Side-chain swaps in a minibinder modelled against a Paenibacillus pyridoxamine 5'-phosphate oxidase

Target, a Paenibacillus pyridoxamine 5'-phosphate oxidase or possibly one domain of it: MTEPVTALSDEMVLQLQSQPFVLLHNVDADSGYPTSSVISWVFAPDAKRIRFAVDGRSRLVRNMASRPDICLTVFSPCTAQAVYGKVRVLSDDLDGVPFRLVCYEAEIDTVRNAMFHGSRLAAVPEFEKTYDKRAADKLDGQVFEAIRKA

Starting design, a 77-residue minibinder: GIVEKSVEVKENPIDAIKEIVKQLKEAGLEDAAEAAAMFLINALMSDMGEKEEREALEDTAKYLEKHHNVKYTIHYN

Backbone model:
Amino acid sequence: MTEPVTALSDEMVLQLQSQPFVLLHNVDADSGYPTSSVISWVFAPDAKRIRFAVDGRSRLVRNMASRPDICLTVFSPCTAQAVYGKVRVLSDDLDGVPFRLVCYEAEIDTVRNAMFHGSRLAAVPEFEKTYDKRAADKLDGQVFEAIRKA
Amino acid sequence: GIVEKSVEVKENPIDAIKEIVKQLKEAGLEDAAEAAAMFLINALMSDMGEKEEREALEDTAKYLEKHHNVKYTIHYN
Repeated sequence: MTEPVTALSDEMVLQLQSQPFVLLHNVDADSGYPTSSVISWVFAPDAKRIRFAVDGRSRLVRNMASRPDICLTVFSPCTAQAVYGKVRVLSDDLDGVPFRLVCYEAEIDTVRNAMFHGSRLAAVPEFEKTYDKRAADKLDGQVFEAIRKA
Repeated sequence: GIVEKSVEVKENPIDAIKEIVKQLKEAGLEDAAEAAAMFLINALMSDMGEKEEREALEDTAKYLEKHHNVKYTIHYN
């Protein structure tokens, strides 16, 4: 087992600055089960931090208020990485977006290779937004601008 | 003048937001339709219960009235 890495690679930082889809895992506030949610409003300002936004009405808000420990699964060419960290509320109401979004900032504790030895990811999963492209692009633009400035 | 419209919540509030988008597109109110679609997308991306979905619908209507001069009356069943 290799030593844990405590920062994102340069490639991961670039990937997480290009409007990625990732899996967010936290602990459900009621059941205590681990969760798995696809999120896309994700931005890494540098190798040590990841920001992401969720609607203020989302169950994820309650989960992270109950326990700030999270994992983000990031799919990259040939591999999947598990990014562990703790969140804080960076903004409880992002400016420049027409509804209330809560922006979290995760301080990265460790980054682990999620692939078992002798395996590699043969293709990076592709994610598709199936709703109105014009509205989706405008909303993404507003949200990512707000996340960068937070 | 304000444009007046109505929408009915038949099964769930998310379907009512979809209907608002459709009505506004059919009326040629493209900016208002785009705004409503943004509220729809956010609601779809979020893990919300029915109460929160109703709030999202009501917020959509408030935003349209304030910023797009469209007043929606929402009819609940």

The site on the target had a helical side, including Arg134, Ala135, Lys138 and Leu139, along with loop residues Trp41, Arg57, Ser58, Pro98, Phe99, Tyr131 and Asp132 and the strand residue Asp55. The binder met it mainly through helix 2, helix 3 and the loop between them. All structures and binding outcomes here were computed, and none was measured experimentally. Each trial made a swap in the binder and compared the result with the baseline, the best design up to that point, initially the starting design.

Trial 1 was K10E, which reversed the charge of a binder loop residue that had no consistent contact with the target. Predicted binding was essentially unchanged. Glu10 also stayed clear of the target, probably too far away for its charge to matter, and the swap was not kept.

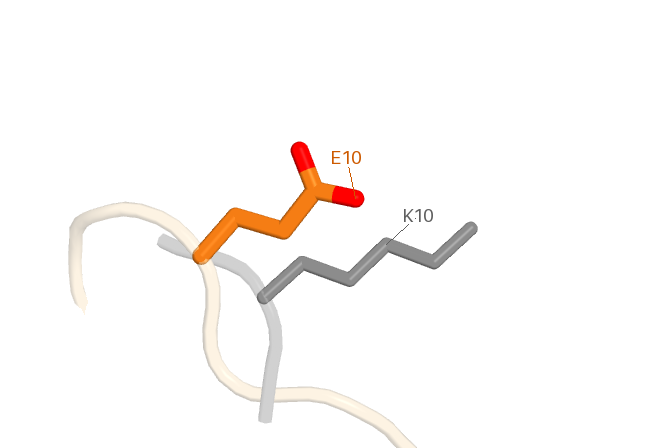
K10E, with no target residue near enough to draw; close-ups show the old side chain in gray, the new in orange and target residues in blue. These views use one predicted model apiece and draw its polar contacts as dashes; the text counts only contacts that most of the models share.

Trial 2, S46N, replaced a serine in the loop after helix 2 that only grazed the target's Asp55. The variant performed about as well as the baseline in silico and was not adopted. Asn46 lay against target Asp55 and Ser58 and hydrogen-bonded to the Asp55 backbone, while binder Glu34 lost its packing against target Lys138. The new bond may have done little more than repay the cost of stripping water from an amide.

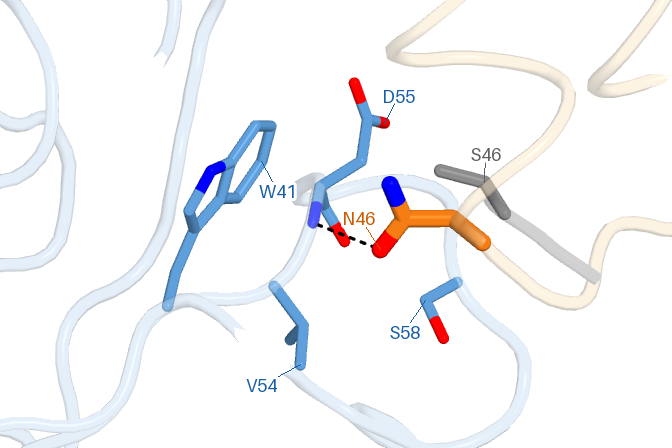
S46N with target Trp41, Val54, Asp55 and Ser58.

In trial 3, M38Y changed a helix 2 methionine nestled among the target's Pro98, Ala135, Lys138 and Leu139. The swap was predicted to diminish binding. Tyr38 kept all these neighbours and added a hydrogen bond to target Gln142, so the contacts alone did not explain the loss. A rigid ring may have fitted the space less comfortably than a flexible chain.

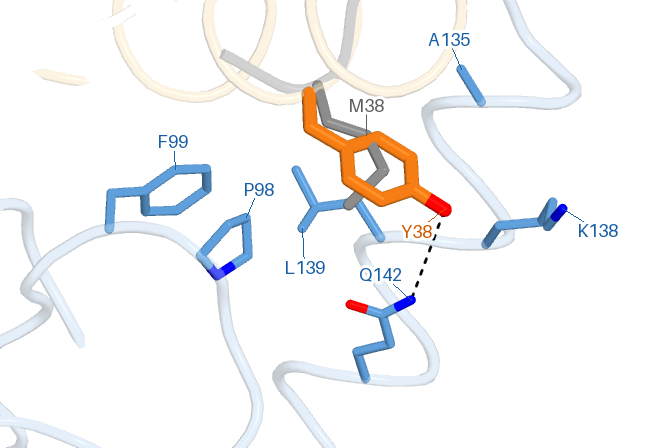
M38Y among target Pro98, Phe99, Ala135, Lys138, Leu139 and Gln142.

Trial 4 introduced I41F on helix 2, where the isoleucine rested against target Tyr131, Ala135, Ala136 and Leu139. This variant was a poorer predicted binder. Phe41 retained Ala136 and Leu139 and reached target Lys129, but gave up Tyr131 and Ala135, while binder Ala37 and Leu40 picked up target Asp132 and Tyr131, respectively. The larger ring apparently could not sit where the branched side chain had.

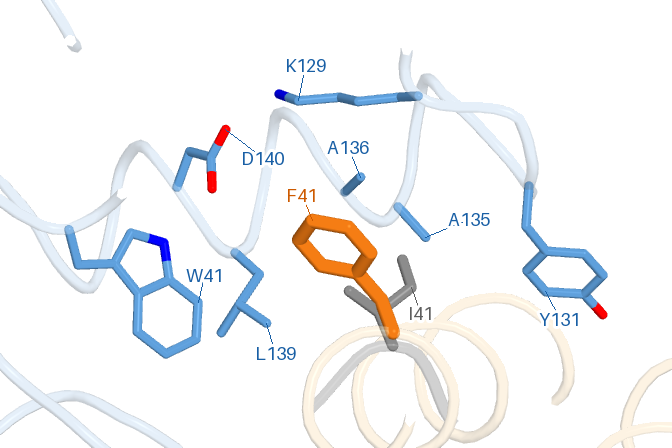
I41F with target Lys129, Tyr131, Ala135, Ala136 and Leu139 among the residues drawn.

Trial 5, E52R, altered a helix 3 glutamate lying alongside the target's Arg57. The change was computed to be unfavorable. Arg52 still touched Arg57, but now set a positive charge beside another, a plausible cause of the decline. Binder Glu55 and Asp59 formed salt bridges with that same arginine in the baseline, so the swap also diluted an acidic patch complementary to it.

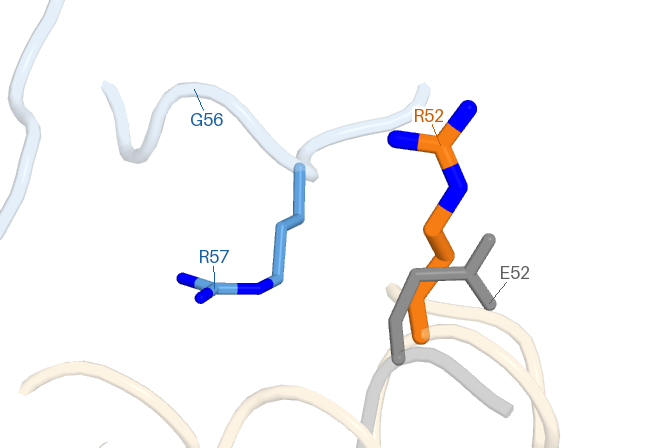
E52R beside target Gly56 and Arg57.

In trial 6, N42A trimmed a helix 2 asparagine that hydrogen-bonded to target Asp55 and lay against both Asp55 and Phe99. Predicted binding diminished sharply. Ala42 touched only Phe99, and a new contact between binder Ser46 and target Ser58 did not compensate. A methyl group cannot donate a hydrogen bond or fill the room of an amide, and either shortfall could have mattered.

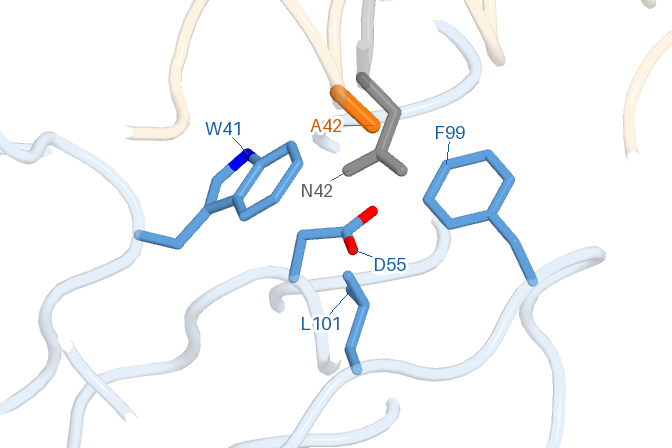
N42A with target Trp41, Asp55, Phe99 and Leu101.

Trial 7 was I41P, at the isoleucine seated against target Tyr131, Ala135, Ala136 and Leu139. It underperformed the baseline by a wide margin in silico. The binder shifted on the target, leaving Pro41 against Phe99 alone. Binder Leu40, Leu44 and Asp47 found new contacts, but binder Asn42 lost its hydrogen bond and packing with target Asp55, as well as its contact with Phe99. Proline lacks the backbone NH that a helix relies on, so it probably distorted helix 2 besides vacating a hydrophobic spot.

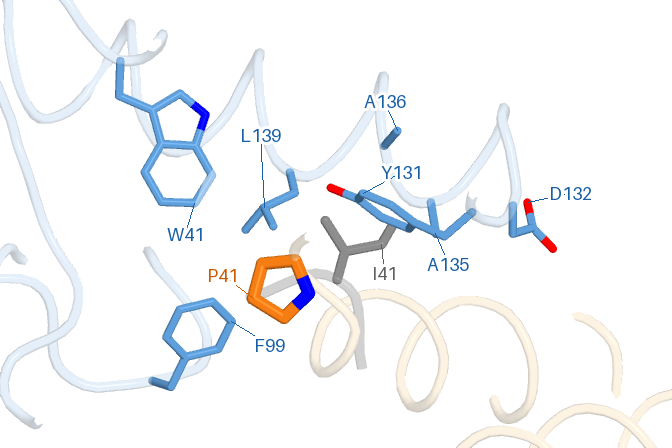
I41P with target Phe99, Tyr131, Ala135, Ala136 and Leu139 among the residues drawn.

Trial 8 put M38D in place of the methionine surrounded by target Pro98, Ala135, Lys138 and Leu139. The result was a far poorer predicted binder. It could not be placed on the target with confidence, so no new contacts could be assigned. Despite the nearby lysine, this patch was largely nonpolar, and a short, charged side chain would likely be costly to bury there.

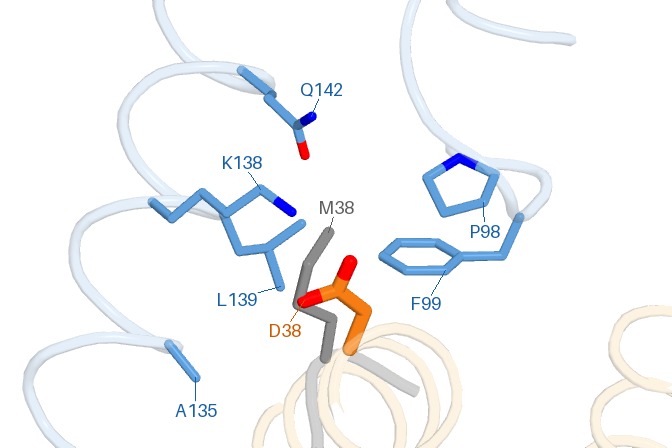
M38D with target Pro98, Phe99, Ala135, Lys138, Leu139 and Gln142.

In trial 9, F39M exchanged a helix 2 phenylalanine that leaned on the target's Pro98 and Phe99. The swap was computed to be unfavorable. Met39 reached the same residues, so any difference probably lay in the quality of the fit: a flat aromatic face pairs well with proline and phenylalanine rings, whereas methionine is narrower and more mobile.

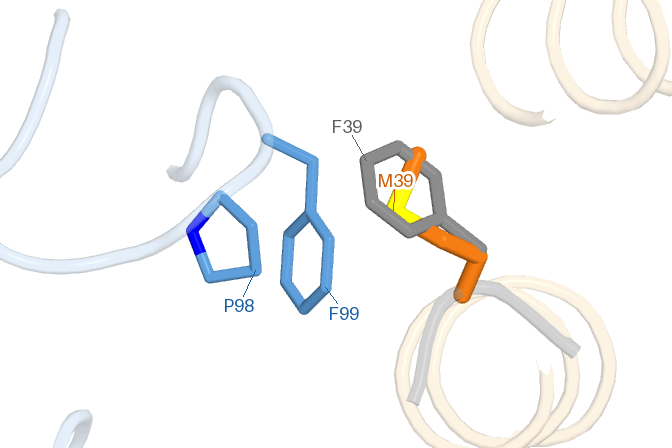
F39M against target Pro98 and Phe99.

Trial 10, E34D, shortened a helix 2 glutamate that formed salt bridges with target Arg134 and Lys138 and lay against both of them and Ala135. The swap was computed to be roughly neutral and was left behind. Asp34 kept both salt bridges, but packed only against Arg134 and came near the like charge of target Asp132. Binder Met38 also slipped off target Pro98 and Ala135. The preserved charge pairs may have been enough to sustain predicted binding.

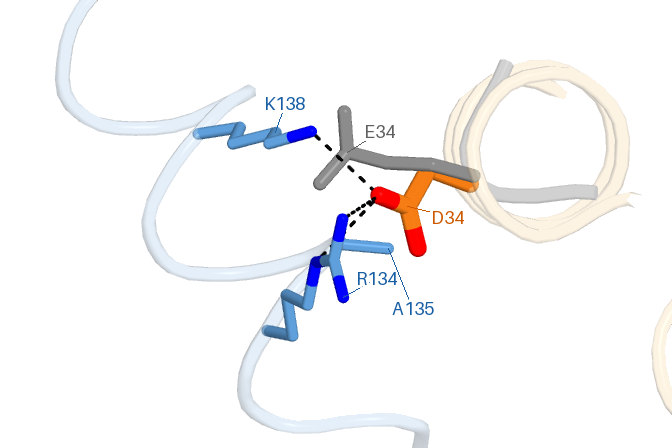
E34D with target Arg134, Ala135 and Lys138.

Trial 11 applied N42M to the asparagine that bonded to target Asp55 and touched Phe99. It was predicted to diminish binding severely. Met42 actually reached further, contacting target Trp41, Asp55, Phe99, Leu101 and Leu139, but made no hydrogen bond, and binder Met48 lost touch with Asp55. Covering a carboxylate without offering it a polar partner may have cost more than the extra hydrophobic contact returned.

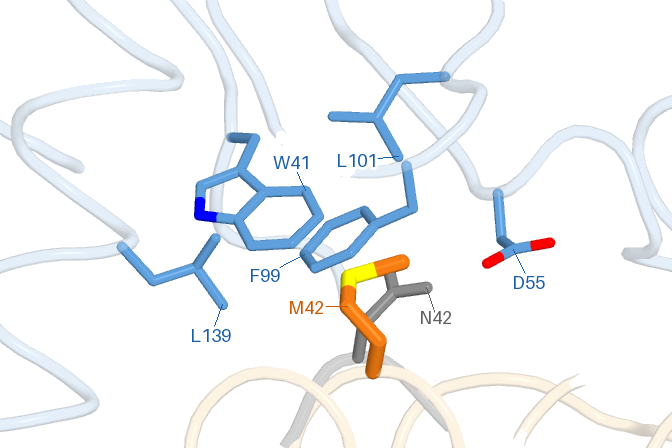
N42M among target Trp41, Asp55, Phe99, Leu101 and Leu139.

In trial 12, Y63V replaced a helix 3 tyrosine resting on the target's Pro98. The variant underperformed in silico. Val63 had no lasting contact with the target, and binder Glu34 and Met38 both lost their packing against target Lys138. Valine was presumably too short to reach the proline, which may have loosened the neighbouring interface too.

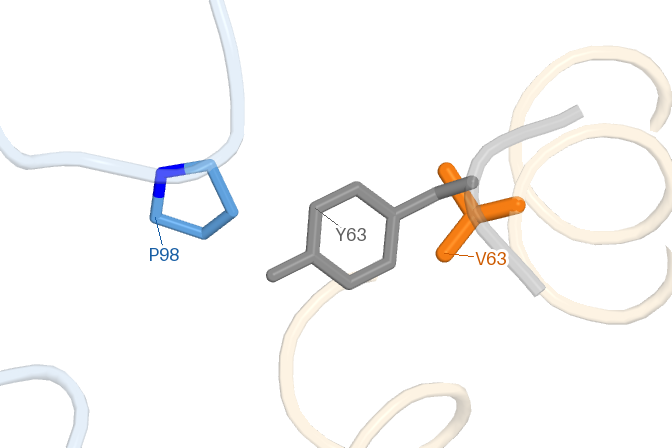
Y63V near target Pro98.

Trial 13, N42Q, added one methylene to the asparagine that sat against target Phe99 and hydrogen-bonded to Asp55. The change was computed to be strongly unfavorable. Gln42 nonetheless kept the bond and both neighbours. Elsewhere, binder Ser46 settled against target Asp55, and binder Glu55 lost its salt bridge to target Arg57. These changes did not readily account for so large a drop. Taken with the alanine and methionine variants, the result suggested that this position needed an amide at just the reach of asparagine.

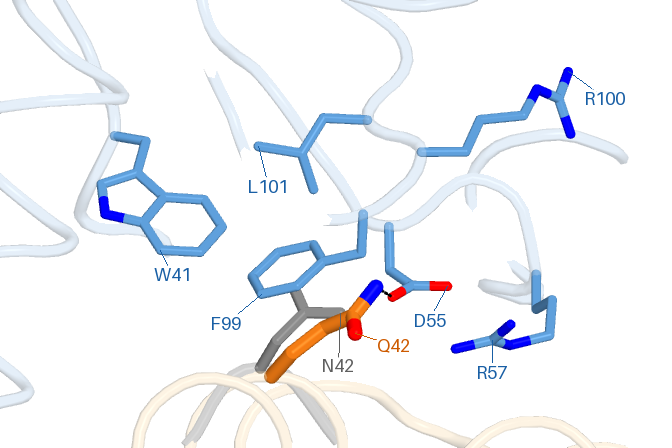
N42Q with target Trp41, Asp55, Arg57, Phe99, Arg100 and Leu101.

Trial 14 was S46T, at the loop serine that just brushed target Asp55. This swap was predicted to boost binding, and the variant became the baseline. Thr46 nestled against target Asp55 and Ser58, although binder Met48 lost its contact with Asp55. Asparagine had reached the same residues without benefit, so touching them was not sufficient. Threonine's compact, branched shape may have filled the gap better, or steadied the loop, while retaining a hydroxyl.

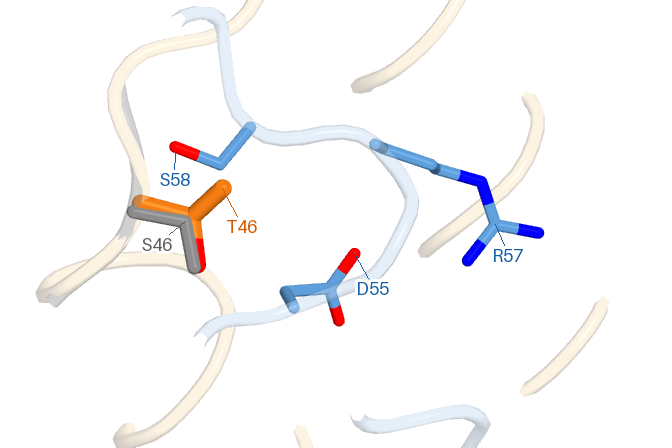
S46T beside target Asp55, Arg57 and Ser58.

In trial 15, A33R lengthened a helix 2 alanine that had no regular contact with the target. Predicted binding stayed about level, and the swap was not retained. Arg33 formed a salt bridge with target Asp132 but also approached the positive Arg134. Binder Glu30 gained a salt bridge to Arg134 and binder Ala37 touched Asp132, while binder Lys25 lost its own bridge to Asp132. The gains and losses seemed to cancel, with Asp132 simply changing partners.

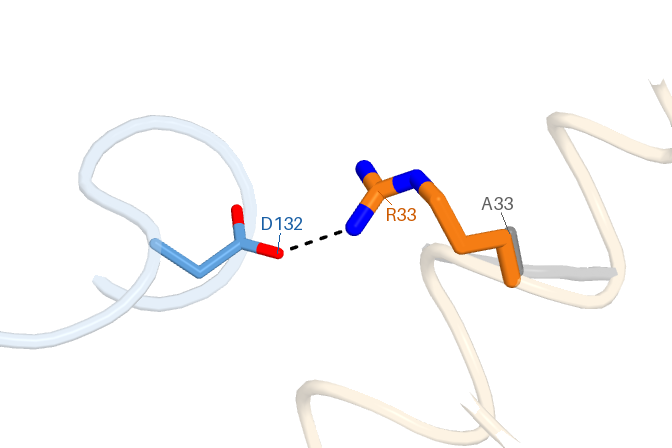
A33R near target Asp132.

Trial 16 introduced Y63N where the tyrosine lay against target Pro98. The variant was a poorer predicted binder than the baseline. Asn63 made only glancing contact with the proline. As with valine, a smaller side chain apparently could not replace the reach and broad face of the aromatic ring.

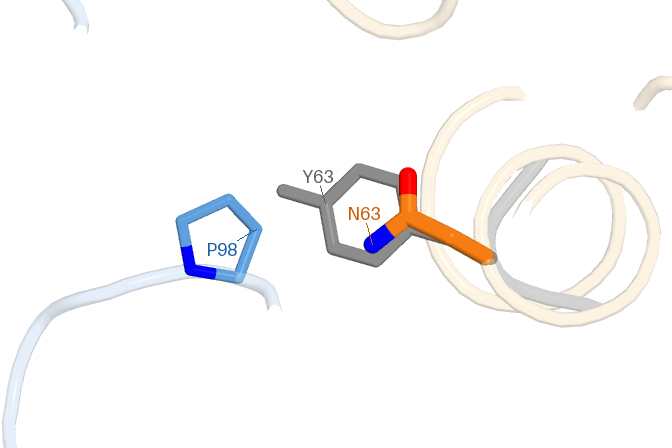
Y63N near target Pro98.

Trial 17 repeated M38Y, now with Thr46 present and the methionine still among target Pro98, Ala135, Lys138 and Leu139. The swap again underperformed in silico. Tyr38 kept those neighbours, this time without a bond to Gln142. Binder Leu44 gained contact with target Tyr131, and binder Glu34 lost contact with target Ala135. A decline with or without that hydrogen bond pointed to the ring's bulk or stiffness as the likelier problem.

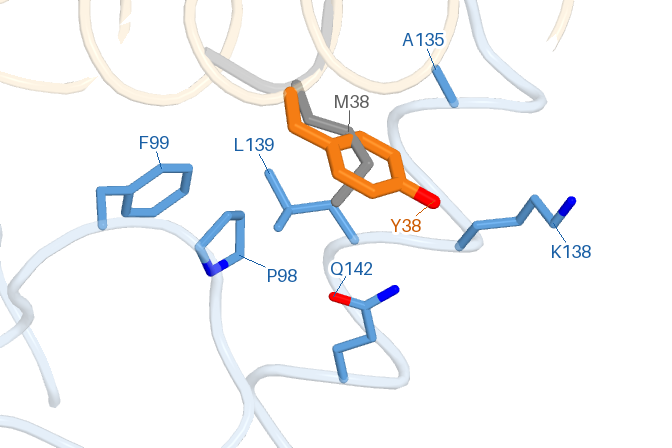
M38Y in the Thr46 baseline, with target Pro98, Phe99, Ala135, Lys138, Leu139 and Gln142.

Trial 18, A56F, enlarged a helix 3 alanine that only skimmed the target's Arg57. It outperformed the baseline in silico and was carried forward together with Thr46. Phe56 reached target Phe99, which binder Phe39 and Asn42 already touched. The ring probably filled open space and extended the hydrophobic cluster around Phe99, and it did so without any loss of contacts elsewhere.

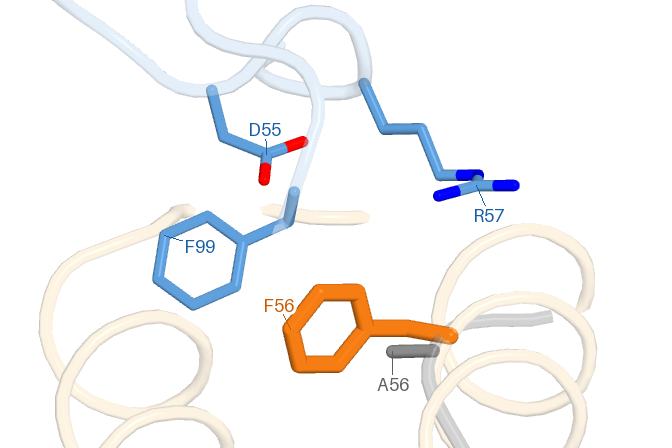
A56F with target Asp55, Arg57 and Phe99.

Trial 19 revisited E34D in the baseline carrying Thr46 and Phe56, where the glutamate bridged to target Arg134 and Lys138 and touched Ala135. This time the swap was predicted to diminish binding. Asp34 held the salt bridge to Arg134, lost Lys138 and Ala135, and again sat near the negative Asp132 of the target. Aspartate's shorter reach thus seemed tolerable when both bridges survived, as in trial 10, and costly when one broke.

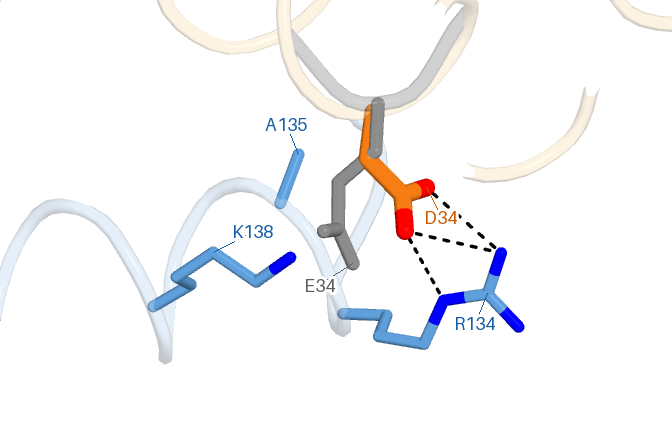
E34D in the Thr46 and Phe56 baseline, with target Arg134, Ala135 and Lys138.

The best design overall was S46T+A56F, a far better predicted binder than the starting design, with a confidently modelled interface. Its sequence was: GIVEKSVEVKENPIDAIKEIVKQLKEAGLEDAAEAAAMFLINALMTDMGEKEEREFLEDTAKYLEKHHNVKYTIHYN

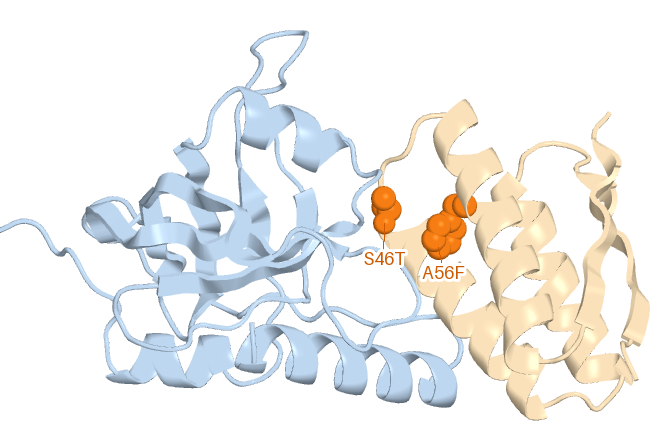
The final complex, with the target in pale blue, the binder in pale orange and the side chains that differ from the start as orange spheres.

The predictions favored a binder that kept helix 2 closely fitted to this target. Binder position 42 needed asparagine, bonded to target Asp55 beside Phe99; smaller, longer and nonpolar replacements all fared far worse. Flexible, hydrophobic Met38 and branched Ile41 suited the nonpolar surface around target Ala135 and Leu139. Aromatic rings were favored at binder positions 39, 56 and 63, around target Pro98 and Phe99, and threonine at 46, against target Asp55 and Ser58. Both improvements came from enlarging a small side chain that had been just within reach of the target.

Around this core, the predictions favored acidic binder residues facing the target's basic ones: Glu34, long enough to span Arg134 and Lys138, and Glu52 near Arg57, which binder Glu55 and Asp59 also engaged, though those two were never varied. They argued against a larger ring at binder position 38 or 41, aspartate at 38, proline at 41, a positive charge at 52 and a small side chain at 63. An added hydrogen bond or salt bridge was not in itself enough to improve predicted binding.